The target was a DinI family protein, with this sequence: MKIELAIDRMKKLPDGAIPELESELLKRLSKQFDNCQLTIKRASNDGLSVFGGDKNEVEQILQETWESADEWFY

The starting binder was a nanobody, numbered here sequentially along its chain: QVQLVESGGGLVQAGGSLRLSCAASGFTGPVIFSYWYRQAPGKEREWVAAIGGRGRRTRYADSVKGRFTISRDNAKNTVYLQMNSLKPEDTAVYYCNVLELLTAVSLAEYWGQGTQVTVSA

Structure prediction before any mutation:
Amino acid sequence: MKIELAIDRMKKLPDGAIPELESELLKRLSKQFDNCQLTIKRASNDGLSVFGGDKNEVEQILQETWESADEWFY
Amino acid sequence: QVQLVESGGGLVQAGGSLRLSCAASGFTGPVIFSYWYRQAPGKEREWVAAIGGRGRRTRYADSVKGRFTISRDNAKNTVYLQMNSLKPEDTAVYYCNVLELLTAVSLAEYWGQGTQVTVSA
């Protein structure tokens, strides 16, 4: 399964947030799906693309990951 | 509609303390991160501190570590910046900045109007 997450580059994130999000999100995805590949990039718009899997399931995991940012962001 | 209202700025002598507040209202989703930024005259806006939406994780710019403390009261939906041991170089307009999760894939960013902090020698 291949997942591409775009985050609008105009939105401020704490330093190091992208690598930490990538690590935590990939960890959670790997608990439910085999052979996950995750790419997170800064882009002109927010977006999510899921290839070879259910976008809704990935969106739910992403939602929960953001909502618990206090637990994984140092 | 989302509103951020900063308060608590003022004139203070070097070595003094101030506590800034950022009262937030109108969010439809969870707040993911809250920040304080500052902008001194003739300089670019710079990041000062960050706190997670639940108030458990904090980060600080090196120039303020040990002197400033960011905190959050989730019941009041308010973020604070306790500023101790103030220096003339801390003189700036201080801005509250908030990141809201609108959908699983969409974040919204909000800024307050700012509050002036002036530290005299």

Every structure and binding outcome that follows was predicted by computer, and none was measured.

We began with Ala104Lys and Leu107His in the nanobody's CDR3, which gave a poorer predicted binder. Ala104 had rested against the target's Glu59 and Gln63, while Leu107 had lain on its Trp66. The variant could not be placed reliably, so the new contacts were unknown, and we kept the starting design.

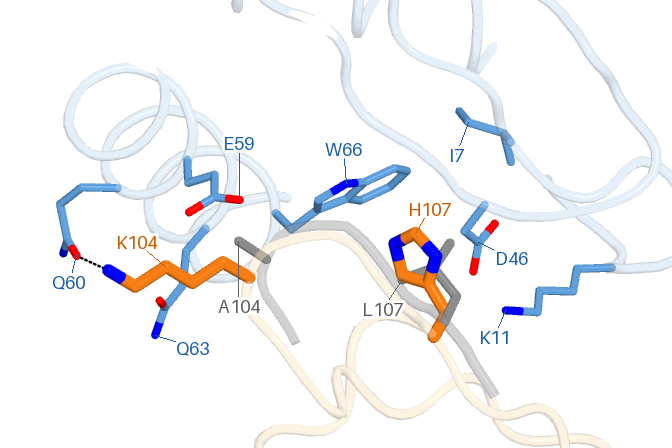
Ala104Lys and Leu107His are shown near target Glu59, Gln63 and Trp66, with old side chains gray, new ones orange and target residues blue. Here and below, any dashes link polar atoms that lie close in one sampled model; some don't hold up in repeat predictions, and the text doesn't count them.

Next came Phe33Arg and Tyr35Ile in CDR1, which scored about level with the start. Phe33 had touched the target's Pro14, Ala69 and Phe73, whereas arginine held only Phe73, and isoleucine merely grazed the Pro14 that Tyr35 had covered. That thinner packing carried no evident cost.

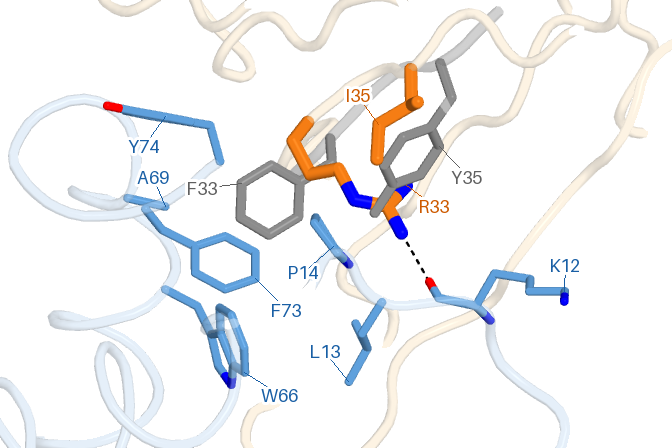
Phe33Arg and Tyr35Ile are shown with target Pro14, Ala69 and Phe73.

Phe33Leu, on its own, was expected to leave affinity much as it was. Leucine also retained just the contact with target Phe73, suggesting that an aromatic ring was optional here.

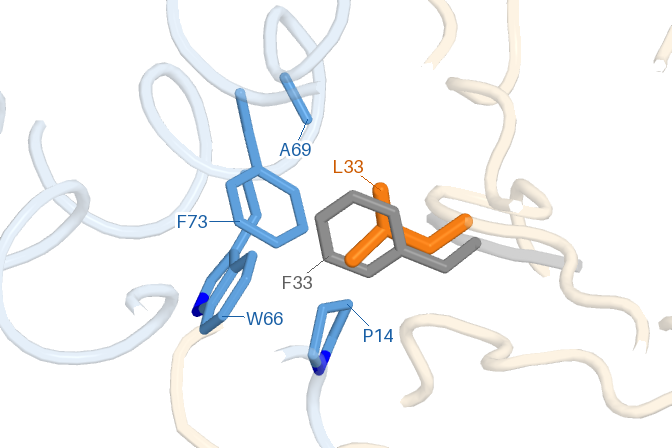
Phe33Leu is shown beside target Pro14, Ala69 and Phe73.

In CDR2, Arg54Lys with Gly55His left the design about as likely to bind, by the model. Lysine preserved the salt bridge to target Glu71 but lost arginine's hydrogen bond to the Glu67 backbone. Histidine added a hydrogen bond to Glu71, perhaps an even trade.

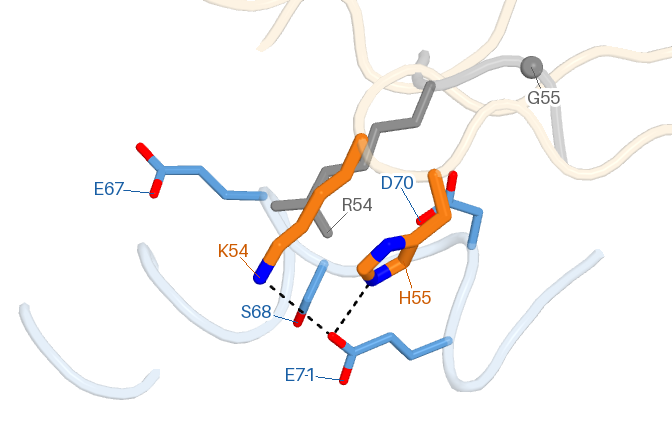
Arg54Lys and Gly55His are shown with target Glu67, Asp70 and Glu71.

Back in CDR3, Val105His and Leu107Glu were expected to reduce affinity, and we dropped them. Valine had packed against target Leu48, and leucine against Trp66. No dependable pose emerged, but polar groups plausibly suited those hydrophobic partners badly. Either substitution could have been responsible.

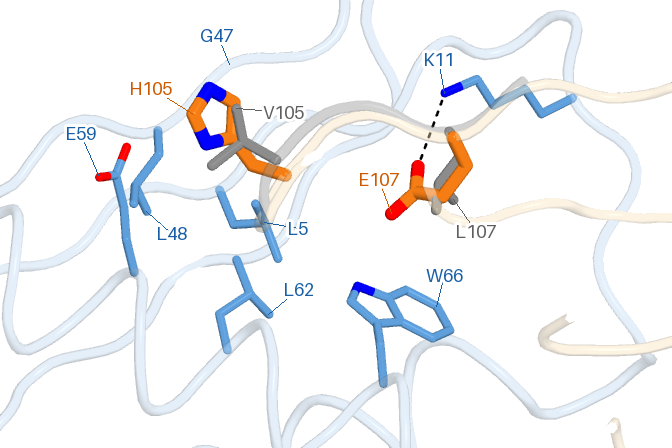
Val105His and Leu107Glu are shown near target Leu48 and Trp66.

Gly55Ala scored roughly the same as the start. Alanine made the same backbone hydrogen bond to target Asp70 as glycine, an interaction that needs no particular side chain.

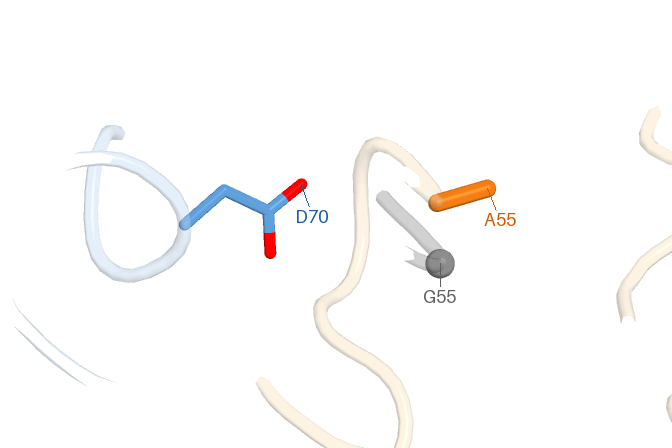
Gly55Ala is shown next to target Asp70.

Arg54Lys alone gave a comparable predicted binder. This time both the Glu71 salt bridge and the bond to Glu67 on the target disappeared, while the backbone bond to Asp70 survived. Arginine's extra reach seemed dispensable.

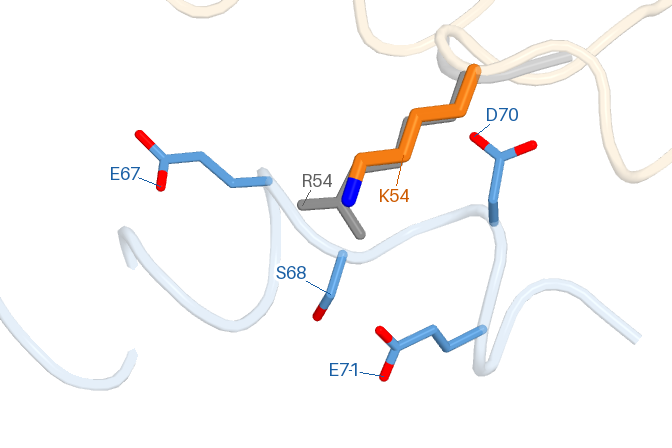
Arg54Lys is shown with target Glu67, Asp70 and Glu71.

With Phe33Tyr, expected affinity again hardly moved. Tyrosine's hydroxyl allowed a hydrogen bond to the backbone of target Phe73, but the ring left Pro14. The starting nanobody remained the best design so far.

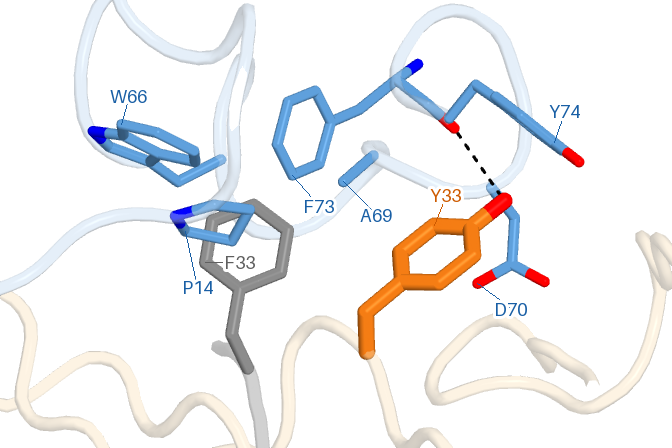
Phe33Tyr is shown among target Pro14, Ala69 and Phe73.

The following round tried Glu109Gln in CDR3, and it scored above the start. Glutamine kept glutamate's packing and backbone-directed hydrogen bond at target Lys12 and also touched Lys11, while the nanobody's Tyr37 came against Lys12. Removing an acid beside lysines might sound unhelpful, but glutamate had formed no salt bridge, and a neutral amide may have been easier to bury. We carried Gln109 forward.

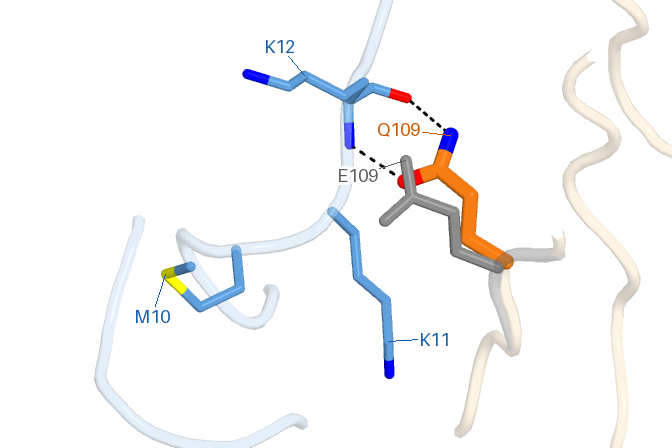
Glu109Gln is shown beside target Lys11 and Lys12.

On that background, Gly53Ala with Arg54Asp was less likely to bind, by the model, and was discarded. Both positions kept their backbone bonds to target Asp70, but aspartate lost the Glu71 salt bridge and brought a negative charge close to Asp70. Since lysine had lost that bridge harmlessly, repulsion was the likelier explanation, although alanine could have contributed.

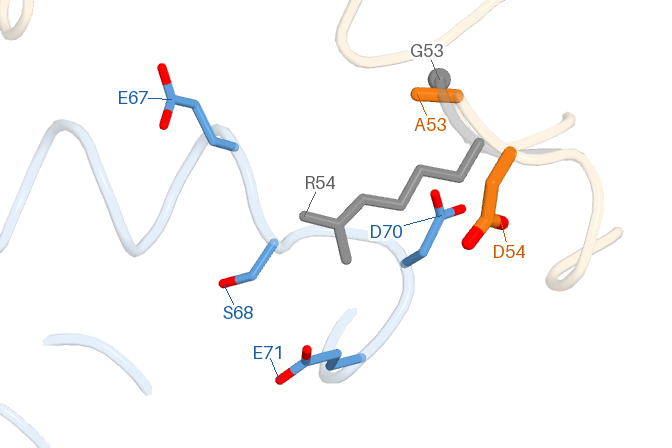
Gly53Ala and Arg54Asp are shown with target Asp70 and Glu71.

Tyr35Phe together with Arg54Lys produced a better predicted binder, and both entered the best design so far. Phenylalanine gave up a hydrogen bond that Tyr35 had by then formed to the target's Lys12 backbone, but stayed on Leu13 and Pro14, nonpolar partners for a nonpolar ring. Lysine held Asp70 while releasing Glu67 and Glu71. Its earlier neutral result hinted that phenylalanine mattered, but Tyr35Phe was never tested alone.

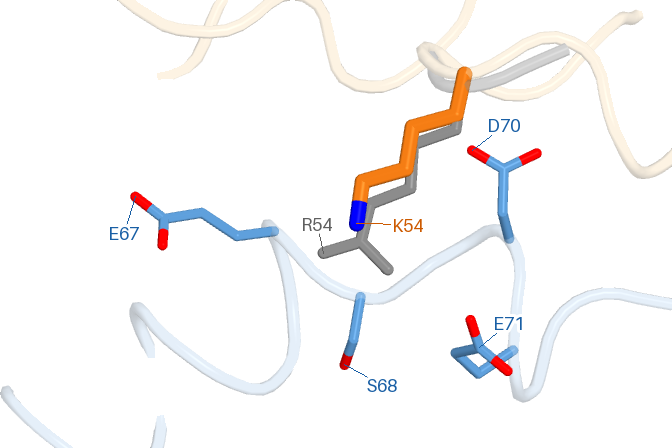
Arg54Lys is shown near target Glu67, Asp70 and Glu71.

Then came the reversal Gln109Glu, which scored far below the best design so far. Glutamate made the same contacts with target Lys11 and Lys12 as glutamine, so these did not explain the drop. The nanobody's Leu107 did lose a backbone bond to target Asp46, and the result again suggested that negative charge was unwelcome at position 109.

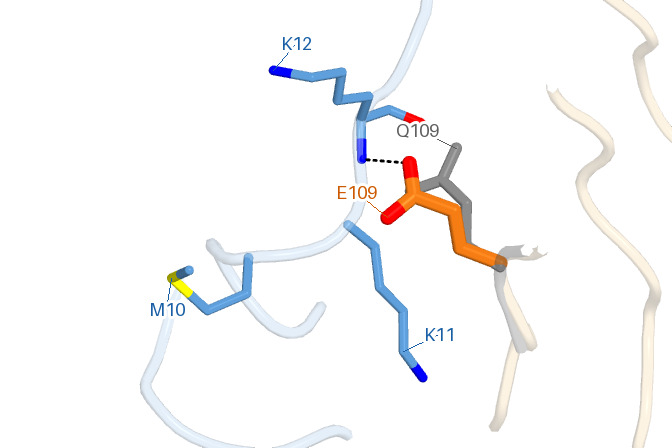
Gln109Glu is shown with target Lys11 and Lys12.

Ala104Pro with Gln109Asp was expected to reduce affinity sharply. Proline retained alanine's contact with target Glu59 and added Gln63, but the shorter aspartate lost Lys12 and only brushed Lys11. That fitted the trouble with acids at 109, though proline's rigidity might also have hurt. Neither was kept.

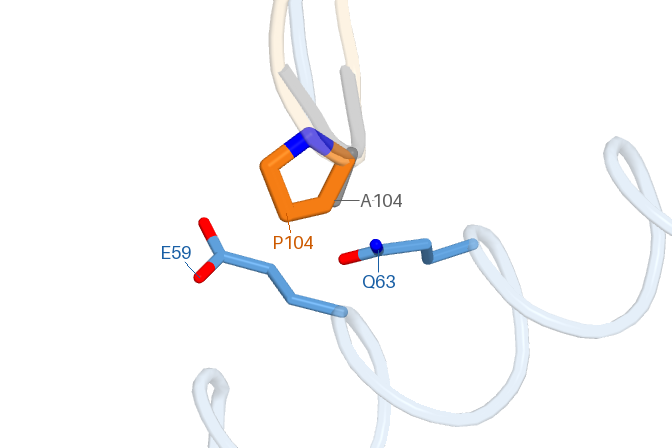
Ala104Pro is shown against target Glu59 and Gln63.

In CDR2, Gly52Arg made a much poorer predicted binder. Glycine had scarcely reached target Asp70, whereas arginine extended to Phe73 and Tyr74 and hydrogen-bonded to their backbones. Meanwhile the nanobody's Lys54 lost its packing on Asp70, and Arg56 its backbone bond there. The long side chain may have disturbed the loop's seating.

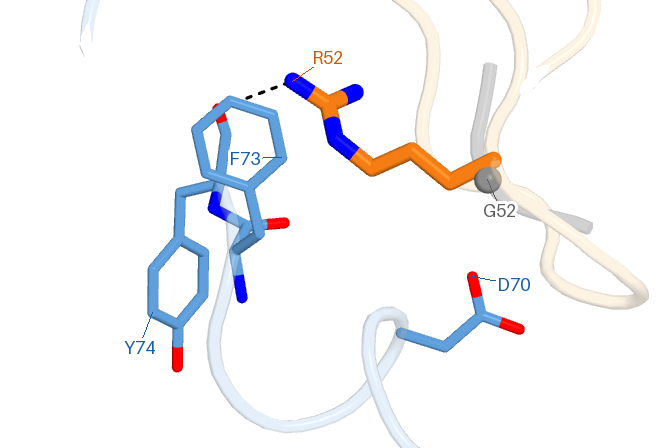
Gly52Arg is shown with target Asp70, Phe73 and Tyr74.

Phe33Arg, now by itself, scored on a par with the best design so far. Arginine exchanged packing on target Pro14 and Ala69 for a salt bridge to Asp70 and hydrogen bonds to the nearby backbone. The nanobody's Arg57 lost its bond to Asp70, so gains and losses may have cancelled. Phe33 stayed.

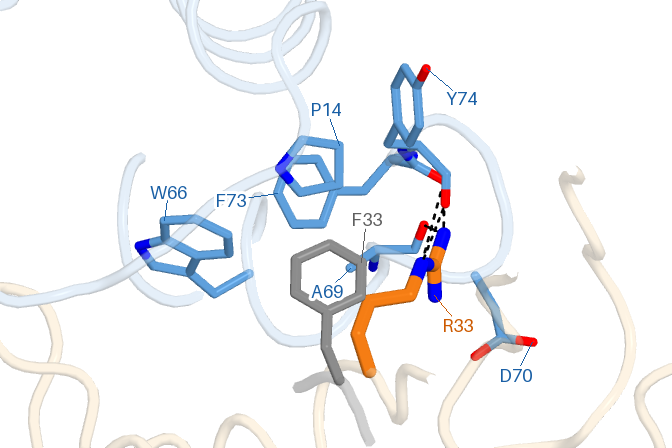
Phe33Arg is shown with target Pro14, Ala69, Asp70 and Phe73.

Leu101Arg in CDR3 left the nanobody less likely to bind, by the model, and was set aside. Leucine had packed on target Gln63 and Trp66; arginine abandoned Trp66 for a salt bridge with Glu67. An ion pair was apparently poor compensation for uncovering the tryptophan.

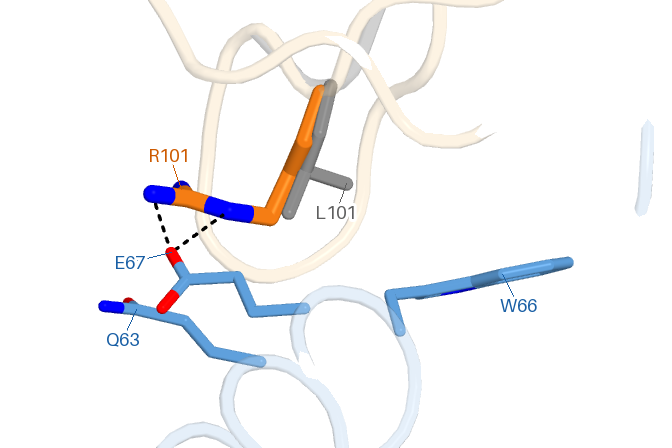
Leu101Arg is shown near target Gln63, Trp66 and Glu67.

The CDR2 pair Arg56Ser and Arg59Leu made little difference to expected affinity and was not adopted. Serine kept the backbone bond to target Asp70 and added one through its side chain. Leucine lost arginine's Glu20 salt bridge and backbone-directed bonds to Asp15 and Tyr74, yet packed on Pro14, Phe73 and Tyr74. Those two charges seemed replaceable, at least together.

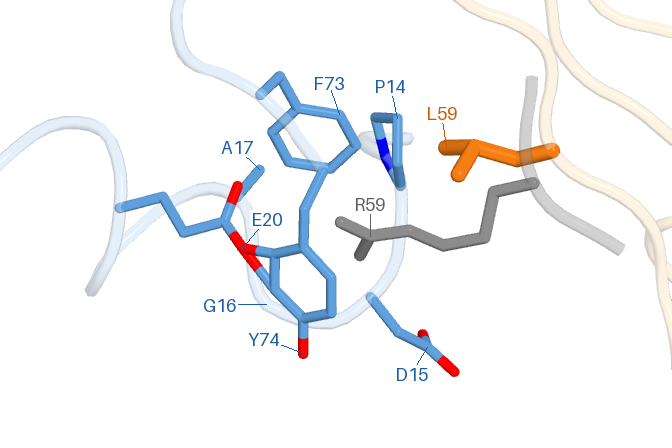
Arg59Leu is shown with target Pro14, Glu20, Phe73 and Tyr74.

Gly52Thr was expected to enhance affinity, and we kept it. Where glycine had offered almost nothing, threonine packed against target Ala69, Asp70 and Phe73 and hydrogen-bonded to Asp70. Some neighboring bonds shifted, but the nanobody's Lys54 and Arg56 held their contacts. A compact side chain with a hydroxyl seemed to fit a space that arginine had overfilled.

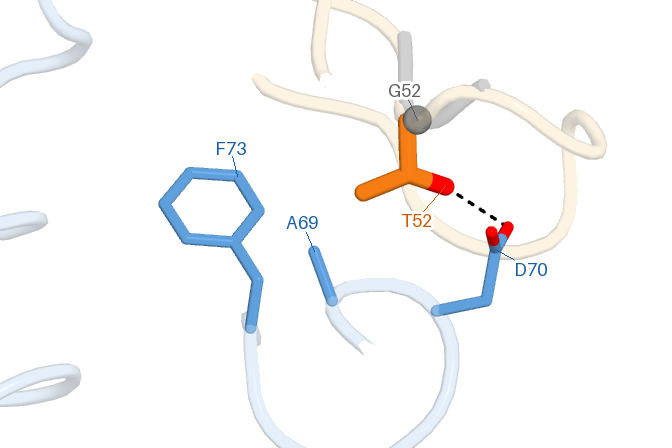
Gly52Thr is shown among target Ala69, Asp70 and Phe73.

The best design overall therefore carried Tyr35Phe, Gly52Thr, Arg54Lys and Glu109Gln. It had a confidently modelled interface and scored far above the start.

Its sequence was: QVQLVESGGGLVQAGGSLRLSCAASGFTGPVIFSFWYRQAPGKEREWVAAITGKGRRTRYADSVKGRFTISRDNAKNTVYLQMNSLKPEDTAVYYCNVLELLTAVSLAQYWGQGTQVTVSA

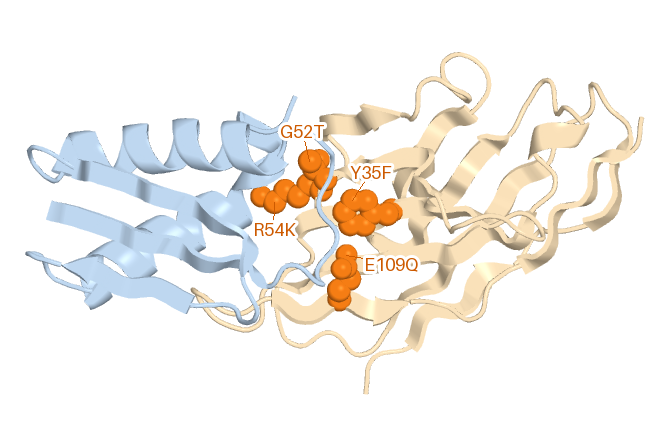
The whole final complex is shown with the target pale blue, the binder pale orange and the side chains that differ from the start as orange spheres.

So what did this target want from a binder? Around its Asp70, the predictions favored backbone hydrogen bonds from CDR2 positions 54 to 56, a small hydroxyl-bearing threonine at 52, and lysine or arginine at 54. Beside its Lys11 and Lys12, they favored neutral glutamine at 109. They also favored hydrophobic cover, with Leu101 and Leu107 on the target's Trp66, Val105 on its Leu48, and Phe35 on its Leu13 and Pro14, although the evidence for 35, 105 and 107 came only from paired substitutions. Positions 33, 55, 56 and 59 tolerated the replacements tried.

The predictions argued against acids at 109 and probably 54, against a long arginine at 52, and against charged or polar residues in the hydrophobic part of CDR3. An added salt bridge or hydrogen bond was no guarantee of a better predicted binder, particularly when it displaced packing that was already there.